User: The target is excisionase from Enterobacterales: MQTIIQVETNDWVSEDLLMAVTGLKRGTITRARKLSWLLGREYKHISSDGDPKPHCEFMYNRKAVDDWIYAMKQPRVVID

The starting antibody Fv, numbered sequentially along each chain, is: VH: QVQLVQSGAEVKKPGASVKVSCKGSGYSLATGQLHWVRQAPGQRLEWIGEIVPILDKIYYNQKFKGRVTLTVDISASTAYMELSSLRSEDTAVYYCARLSVDLETLELTMVWGQGTLVTVSS VL: DVVMTQSPLSLPVTPGEPASISCRSSQSLVDEDGSSSVNWYLQKPGQSPQLLIYGKSIRVSGVPDRFSGSGSGTDFTLKISRVEAEDVGVYYCMQLGDDQNTFGQGTKVEIK

Computed backbone of the complex, before any changes:
């Protein structure tokens, strides 16, 4: 039996970098965490001791956030 | 290599409109953020607005009271800023700038156009 | 409706010495998560502006490590640990709001 080890790119970015990548505003990100995003999918707490606490800094999965943005996008025009 | 090239200098009369173009090369304008900033002679930088194509969002500095329109033509890789009802106070160098992040290195870059002098005189 | 106030407006410096530029906002710019939306720009004589610092303290790639940003709440600072001749120009702070961005007045740094 053979174990395959995959090396993943770093998908987790700070809020400031997420804002730069996506153009999302800080208020939008805060609301999305509370209303739309799932802990562990689009965002997570960061803790140096592995025990996240309230008000810990957040990290964001840039690919998951991009998927969320794409899912909101609608085709603008249907050509006759 | 990302580059932004703006249209040439303009001389306008009060009450006219101006449309400044900002052409990008080496990438699609569908990603990143496009900002417009102006600077009157000897004055501070003034933010005009931004357009974020992936979000279909446009933000304007309220000072311009609906006189400014930002657009992007993705197929032509060109952004536009139109300022109407020009006044002498609108004499300035107008800059476009693109904020983006290289998704492989996660390096943030901001690339600026060379500026476009718009002179409004009677 | 945030106002950014820079101090000083003119800063003559001797090469090799430190410099410090203050920027104060009329409203707190830090949320419960400790993040801040303040950028710093440099406009060298005759050039387009350039972004130096984003997120109050994060240097853009290629910006020398003698530049550092800090601050919280309403008070933000850009420091240059050892000024070089190439550092002359006008420095601007800018706050990034949800729908409005606002520059400070600028601080002209020049060699005395």
């Amino acid at each position: 039996m053979q174990t395959i080890i995959q090396v993943e790119t770093n998908d987790w970015v700070s809020e400031d970098l997420l804002m730069a990548v996506t153009g999302l505003k800080r208020g939008t990100i805060t609301r999305a965490r509370k209303l739309s995003w799932l802990l562990g999918r689009e965002y997570k707490h960061i803790s140096s001791d592995g025990d996240p606490k309230p008000h810990c800094e957040f990290m964001y999965n840039r690919k998951a956030v991009d998927d969320w943005i794409y899912a909101m996008k609608q085709p603008r025009v249907v050509i006759d | 290599q990302v580059q932004l090239v703006q249209s040439g200098a303009e001389v306008k009369k009060p009450g006219a409109s101006v449309k400044v173009s900002c052409k990008g090369s080496g990438y699609s304008l569908a990603t990143g953020q496009l900002h417009w900033v102006r600077q009157a002679p000897g004055q501070r930088l003034e933010w005009i607005g931004e357009i974020v194509p992936i979000l279909d969002k446009i933000y304007y500095n309220q000072k311009f009271k609906g006189r400014v329109t930002l657009t992007v033509d993705i197929s032509a890789s060109t952004a536009y800023m139109e300022l109407s009802s020009l006044r002498s106070e609108d004499t300035a160098v107008y800059y476009c700038a693109r904020l983006s992040v290289d998704l492989e290195t996660l390096e943030l870059t901001m690339v600026w156009g060379q500026g476009t002098l718009v002179t409004v005189s009677s | 409706d945030v106002v950014m106030t820079q101090s000083p407006l003119s800063l003559p410096v001797t090469p090799g010495e430190p410099a410090s530029i203050s920027c104060r906002s009329s409203q707190s710019l830090v949320d419960e998560d400790g993040s801040s939306s303040v950028n710093w720009y440099l406009q060298k004589p005759g050039q387009s502006p350039q972004l130096l610092i984003y997120g109050k303290s994060i240097r853009v790639s290629g910006v020398p490590d003698r530049f550092s940003g800090s601050g919280s709440g309403t008070d933000f600072t850009l420091k240059i640990s050892r000024v070089e001749a190439e550092d002359v120009g006008v420095y601007y702070c800018m706050q990034l709001g949800d729908d409005q961005n606002t520059f400070g007045q600028g601080t002209k740094v020049e060699i005395k």

Model: All structures and binding effects here are computed predictions, not measurements.

User: Heavy-chain Leu55 rests against target Gly23, Leu24 and Ile69. What does p.Leu55Thr do?

Model: The modelled interface deteriorates, so the starting design remains the parent sequence. The variant has no reliable placement on the target. Threonine may be too short to cover this largely nonpolar patch.

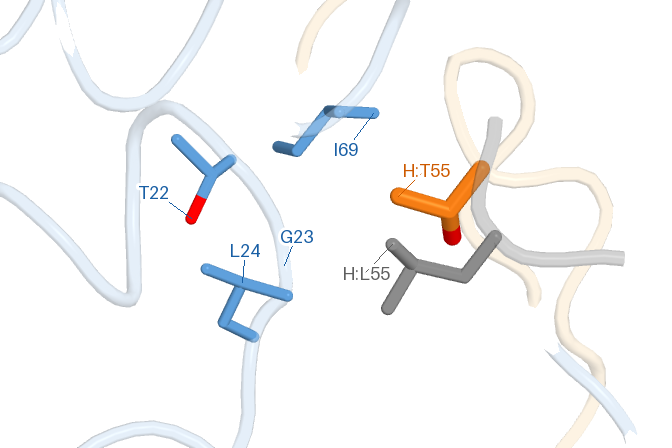
Heavy-chain p.Leu55Thr, with the old side chain gray, the new one orange, and target Thr22, Gly23, Leu24 and Ile69 blue. In every panel, a dashed line is a polar contact in that particular model; a bond that most other predictions lack is treated as absent in the text.

User: Light-chain Gly55 only grazes target Asp16. What about p.Gly55Asn?

Model: It is predicted to be deleterious and is dropped. No dependable binding arrangement emerges, so contacts cannot explain why. The loop may need glycine's small size or flexibility.

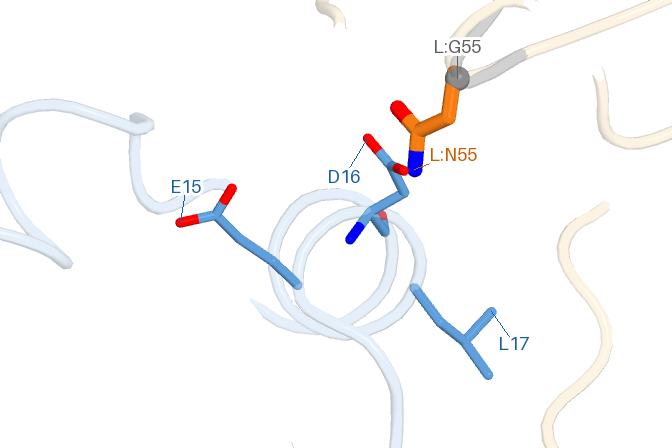
Light-chain p.Gly55Asn, overlaid on the earlier pose, with target Glu15, Asp16 and Leu17.

User: Heavy-chain Ile54, in CDR-H2, brushes target Thr22, Ile69 and Lys73. How does p.Ile54Arg fare?

Model: The modelled interface improves, and this variant becomes the parent sequence. Arginine forms a salt bridge with target Asp66, so its reach and charge probably turn a marginal position into a useful one.

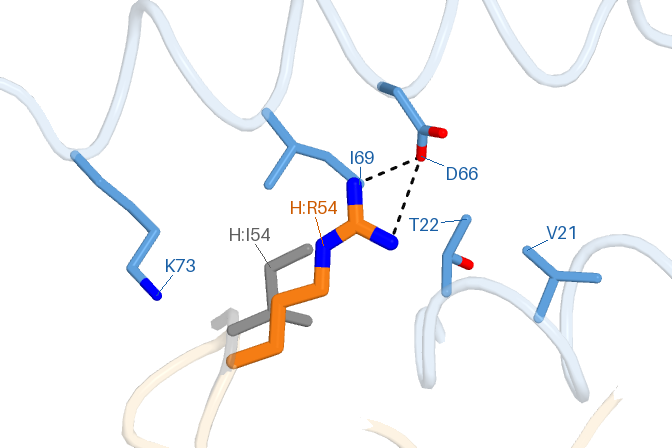
Heavy-chain p.Ile54Arg with target Thr22, Asp66, Ile69 and Lys73.

User: Light-chain Glu32 has a salt bridge to target Lys34. What follows from p.Glu32Arg?

Model: The mutation is predicted to be neutral and is not kept. Two positive charges now sit together, and light-chain Asp33 loses contact with target Phe58. The original bridge may contribute little, as is common where water screens charges.

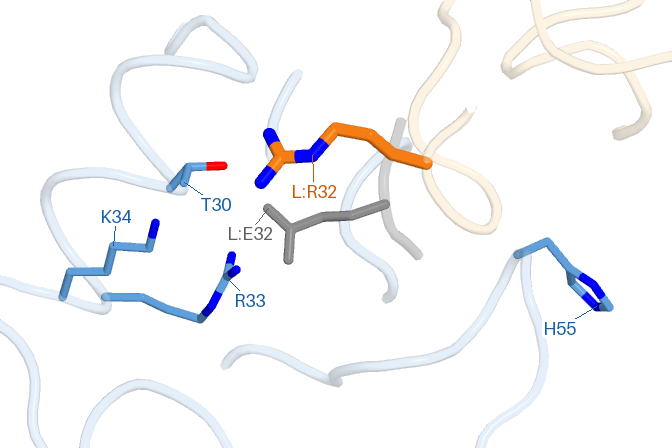
Light-chain p.Glu32Arg with target Arg33 and Lys34.

User: Heavy-chain Leu103 touches target Val21 and Arg62, and its backbone hydrogen-bonds to the latter. And p.Leu103Ser?

Model: The modelled interface holds about steady, and leucine stays. Serine keeps the backbone bond but loses the packing, while heavy-chain Leu106 leaves target Val13. The backbone may matter more here than the side chain.

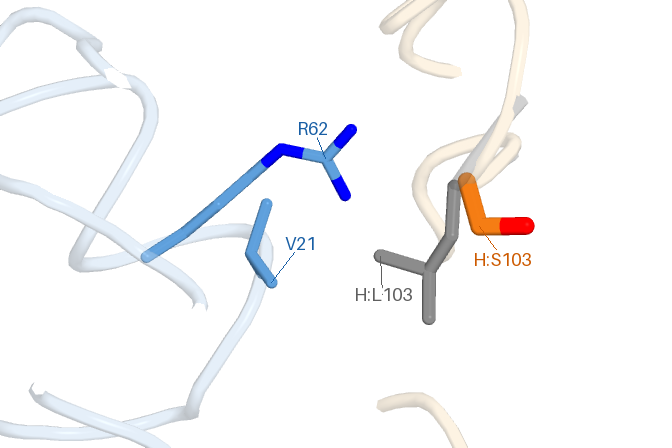
Heavy-chain p.Leu103Ser with target Val21 and Arg62.

User: Light-chain Asp98 lies against target Lys25 and hydrogen-bonds to the backbone of target Gly27. What does p.Asp98Ser do?

Model: It is predicted to be deleterious, so aspartate stays. Serine only skims Lys25, and light-chain Asp31 loses its salt bridge to target Arg26. The shorter, uncharged side chain probably cannot sustain the Gly27 bond.

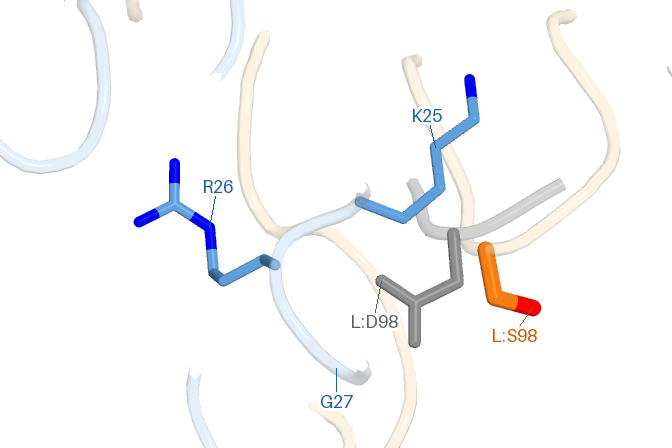
Light-chain p.Asp98Ser with target Lys25, Arg26 and Gly27.

User: Light-chain Leu29 makes no consistent contact with the target. What about p.Leu29Trp?

Model: The predicted effect is neutral, leaving the parent sequence unchanged. Tryptophan does not engage the target either, which likely explains the indifference, although neighboring residues shed some contacts.

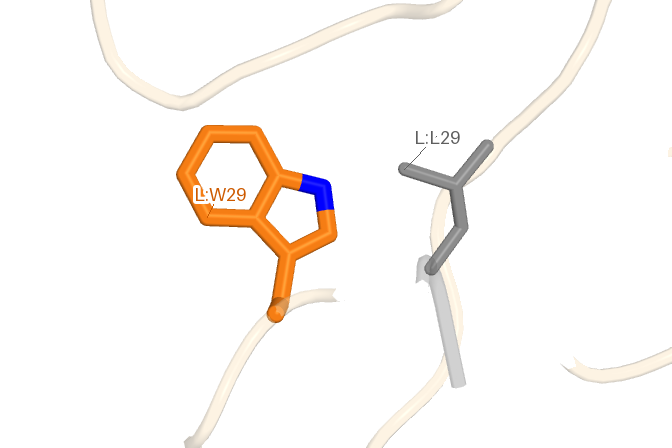
Light-chain p.Leu29Trp, with the old binder overlaid on the new pose and no target residue near enough to draw.

User: Heavy-chain Tyr59 leans on target Lys25. How does p.Tyr59Phe compare?

Model: This is predicted to be neutral, and tyrosine is retained. Phenylalanine meets Lys25 too, suggesting that the ring supplies the contact and the hydroxyl is dispensable.

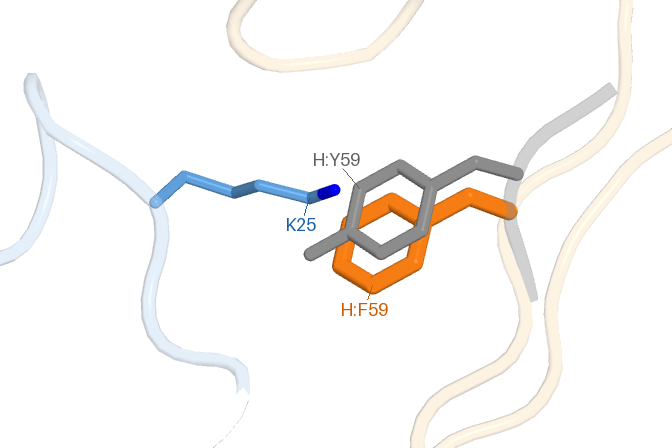
Heavy-chain p.Tyr59Phe with target Lys25.

User: Light-chain Asp33 touches target Phe58 and sits near the like-charged target Glu15. What happens with p.Asp33Leu?

Model: The mutation is predicted to be beneficial and joins the parent sequence. Leucine keeps the Phe58 contact, probably suiting the ring better while removing repulsion from Glu15. Nearby, light-chain Ser35 trades its hydrogen bond to Glu15 for packing against target Arg26, and light-chain Asp31 loses its bridge to that arginine.

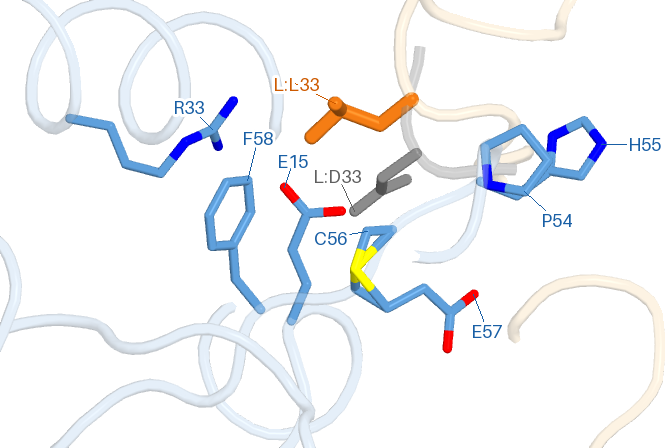
Light-chain p.Asp33Leu with target Glu15, Arg33 and Phe58.

User: Light-chain Ser37 hydrogen-bonds to target Arg26. And p.Ser37Tyr?

Model: The modelled interface deteriorates, and serine stays. Tyrosine hydrogen-bonds to target Glu15 and contacts target Asp16 and Arg26, while light-chain Ser35 loses its packing on Arg26. The added contacts do not explain the decline, though the ring may crowd the loop.

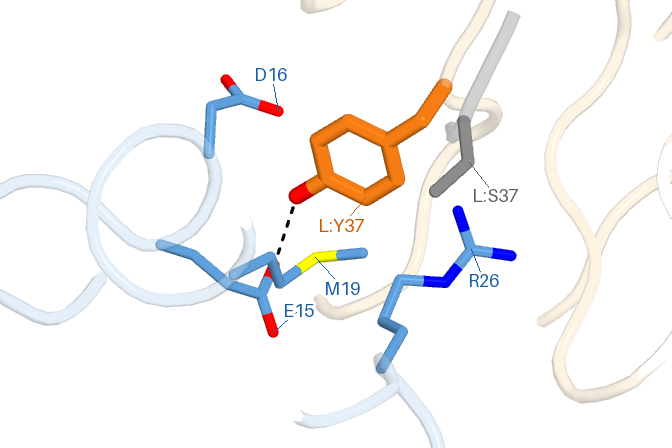
Light-chain p.Ser37Tyr with target Glu15, Asp16 and Arg26.

User: Heavy-chain Leu55 still touches target Gly23, Leu24 and Ile69. What does p.Leu55Tyr do?

Model: The modelled interface improves, making this the parent sequence. Tyrosine lies against target Thr22, Asp66, Ile69 and Tyr70, hydrogen-bonding to Asp66 and, through its backbone, to target Lys73. Heavy-chain Arg54 also gains contact with Tyr70. A large ring with a polar tip seems to reach this helix better than leucine or the shorter threonine.

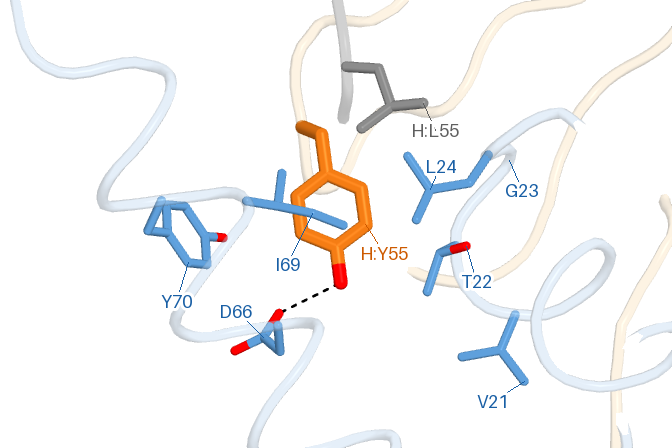
Heavy-chain p.Leu55Tyr with target Thr22, Asp66, Ile69 and Tyr70.

User: Heavy-chain Leu103 now touches target Thr9 and Arg62, with backbone hydrogen bonding to target Asn10. What about p.Leu103Glu?

Model: It is predicted to be deleterious and is discarded. Glutamate forms a salt bridge and a backbone bond with Arg62, but lets go of Thr9 and Asn10, and heavy-chain Leu106 leaves target Leu17. Since serine is tolerated in an earlier parent sequence, a charge-driven shift of the loop seems a likelier cause than losing leucine.

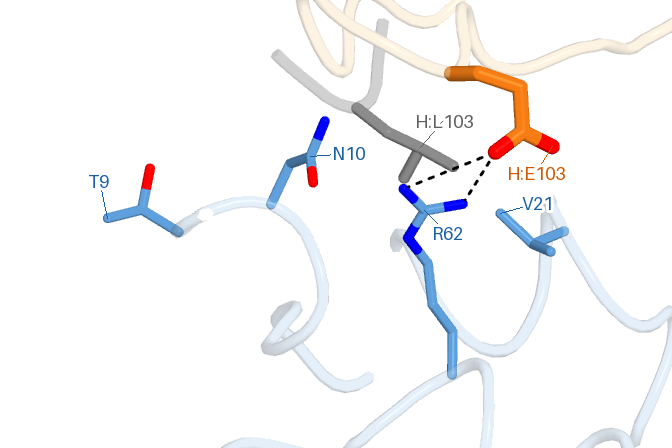
Heavy-chain p.Leu103Glu with target Thr9, Asn10 and Arg62.

User: Light-chain Asp98 now bridges to target Arg31 as well as contacting target Lys25 and Gly27. How does p.Asp98Glu fare?

Model: The modelled interface is about as good as before, so aspartate remains. Glutamate keeps only the hydrogen bond to the Gly27 backbone. Both acids make it and serine does not, suggesting that this is the contact that counts.

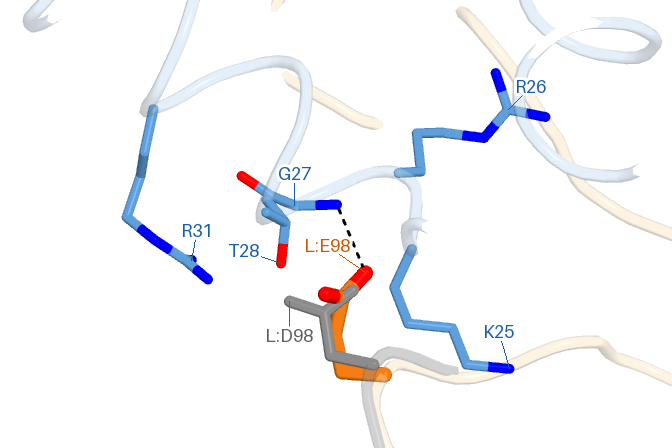
Light-chain p.Asp98Glu with target Lys25, Gly27 and Arg31.

User: Heavy-chain Leu106, in CDR-H3, sits against target Asn10 and Leu17. What follows from p.Leu106Asp?

Model: The modelled interface deteriorates sharply, and leucine is kept. Aspartate makes only glancing contacts, and heavy-chain Leu103 loses its hold on target Thr9 and Asn10. A charge beside nonpolar Leu17 probably unsettles the loop.

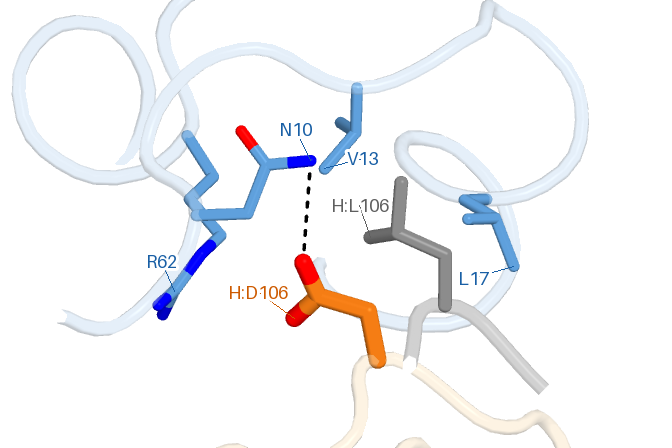
Heavy-chain p.Leu106Asp with target Asn10, Val13, Leu17 and Arg62.

User: Heavy-chain Leu108 also touches target Leu17. And p.Leu108Glu?

Model: This variant is predicted to be strongly deleterious and is set aside. It cannot be placed on the target with confidence. A plausible reason is the cost of stripping water from a charge to bury it in a hydrophobic patch.

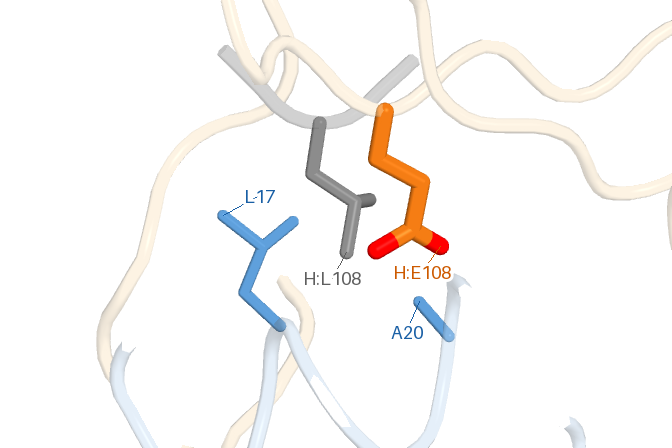
Heavy-chain p.Leu108Glu with target Leu17 and Ala20.

User: Light-chain Ser35 rests on target Arg26. What does p.Ser35Leu do?

Model: It is predicted to be neutral and is not adopted. Leucine touches target Glu15 as well as Arg26, but nonpolar bulk apparently gains little between charged residues.

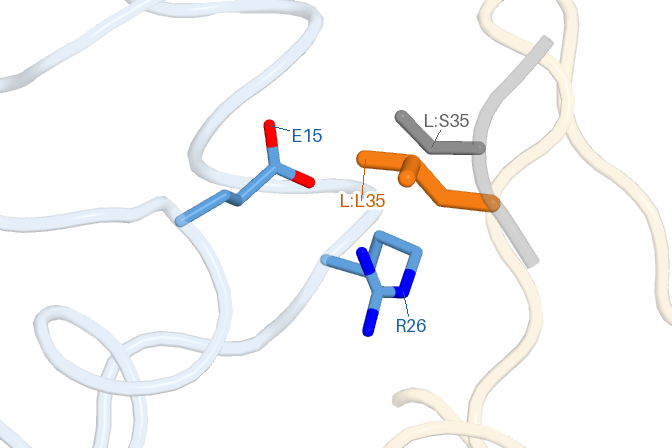
Light-chain p.Ser35Leu with target Glu15 and Arg26.

User: What about p.Ser35Lys, at that same light-chain serine beside target Arg26?

Model: The modelled interface neither improves nor deteriorates appreciably, so serine stays. Lysine keeps the Arg26 contact and adds a salt bridge to target Glu57, a gain perhaps offset by lying near the positive arginine.

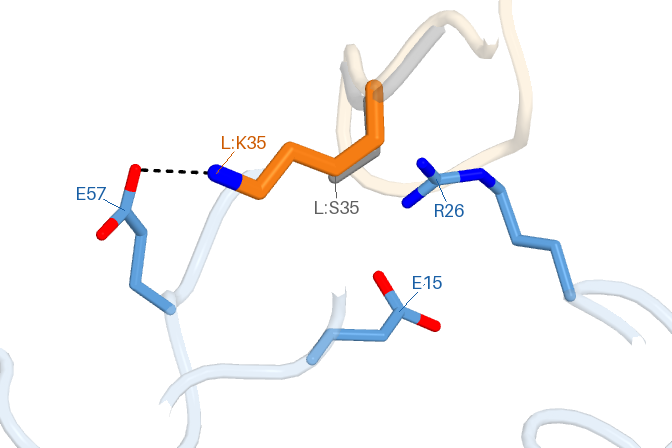
Light-chain p.Ser35Lys with target Glu15, Arg26 and Glu57.

User: Light-chain Tyr54, in the framework, covers target Asp16 and Leu17. How does p.Tyr54Arg compare?

Model: The mutation is predicted to be deleterious, and the parent sequence stands. Arginine forms a salt bridge with Asp16 but gives up the packing, and light-chain Ser35 slips from target Arg26. The charge pair probably cannot replace the ring's broad contact.

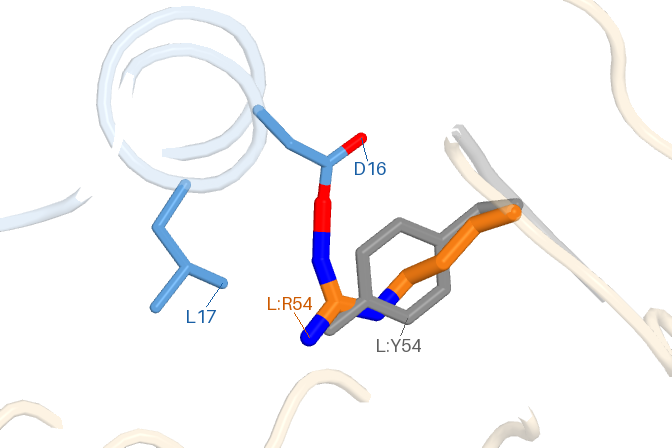
Light-chain p.Tyr54Arg with target Asp16 and Leu17.

User: Which design comes out best overall?

Model: It carries heavy-chain p.Ile54Arg + p.Leu55Tyr and light-chain p.Asp33Leu: VH: QVQLVQSGAEVKKPGASVKVSCKGSGYSLATGQLHWVRQAPGQRLEWIGEIVPRYDKIYYNQKFKGRVTLTVDISASTAYMELSSLRSEDTAVYYCARLSVDLETLELTMVWGQGTLVTVSS VL: DVVMTQSPLSLPVTPGEPASISCRSSQSLVDELGSSSVNWYLQKPGQSPQLLIYGKSIRVSGVPDRFSGSGSGTDFTLKISRVEAEDVGVYYCMQLGDDQNTFGQGTKVEIK

Its modelled interface improves greatly on the starting one, and is predicted with moderate confidence.

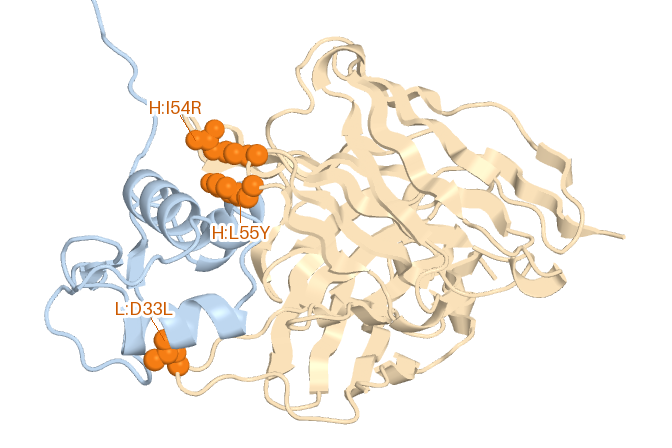
The final complex, with the target pale blue, the binder pale orange and the mutated side chains as orange spheres.

User: What does this target want from a binder?

Model: The predictions favor nonpolar cover around target Leu17, supplied by heavy-chain Leu106 and Leu108 and the ring of light-chain Tyr54. Along the target helix bearing Asp66 and Tyr70, they favor a long positive side chain at heavy-chain 54 and a hydrogen-bonding aromatic at heavy-chain 55. On the light chain, they prefer a nonpolar residue at 33 against target Phe58, a small polar one at 37, glycine at 55, and an acid at 98 that reaches the backbone of target Gly27.

Light-chain 29, 32 and 35 and heavy-chain 59 tolerate the mutations tried, without predicted gain. The predictions argue against acids at heavy-chain 103 and especially 106 and 108, a short side chain at heavy-chain 55, and bulk at light-chain 37. They also disfavor trading established packing for a salt bridge.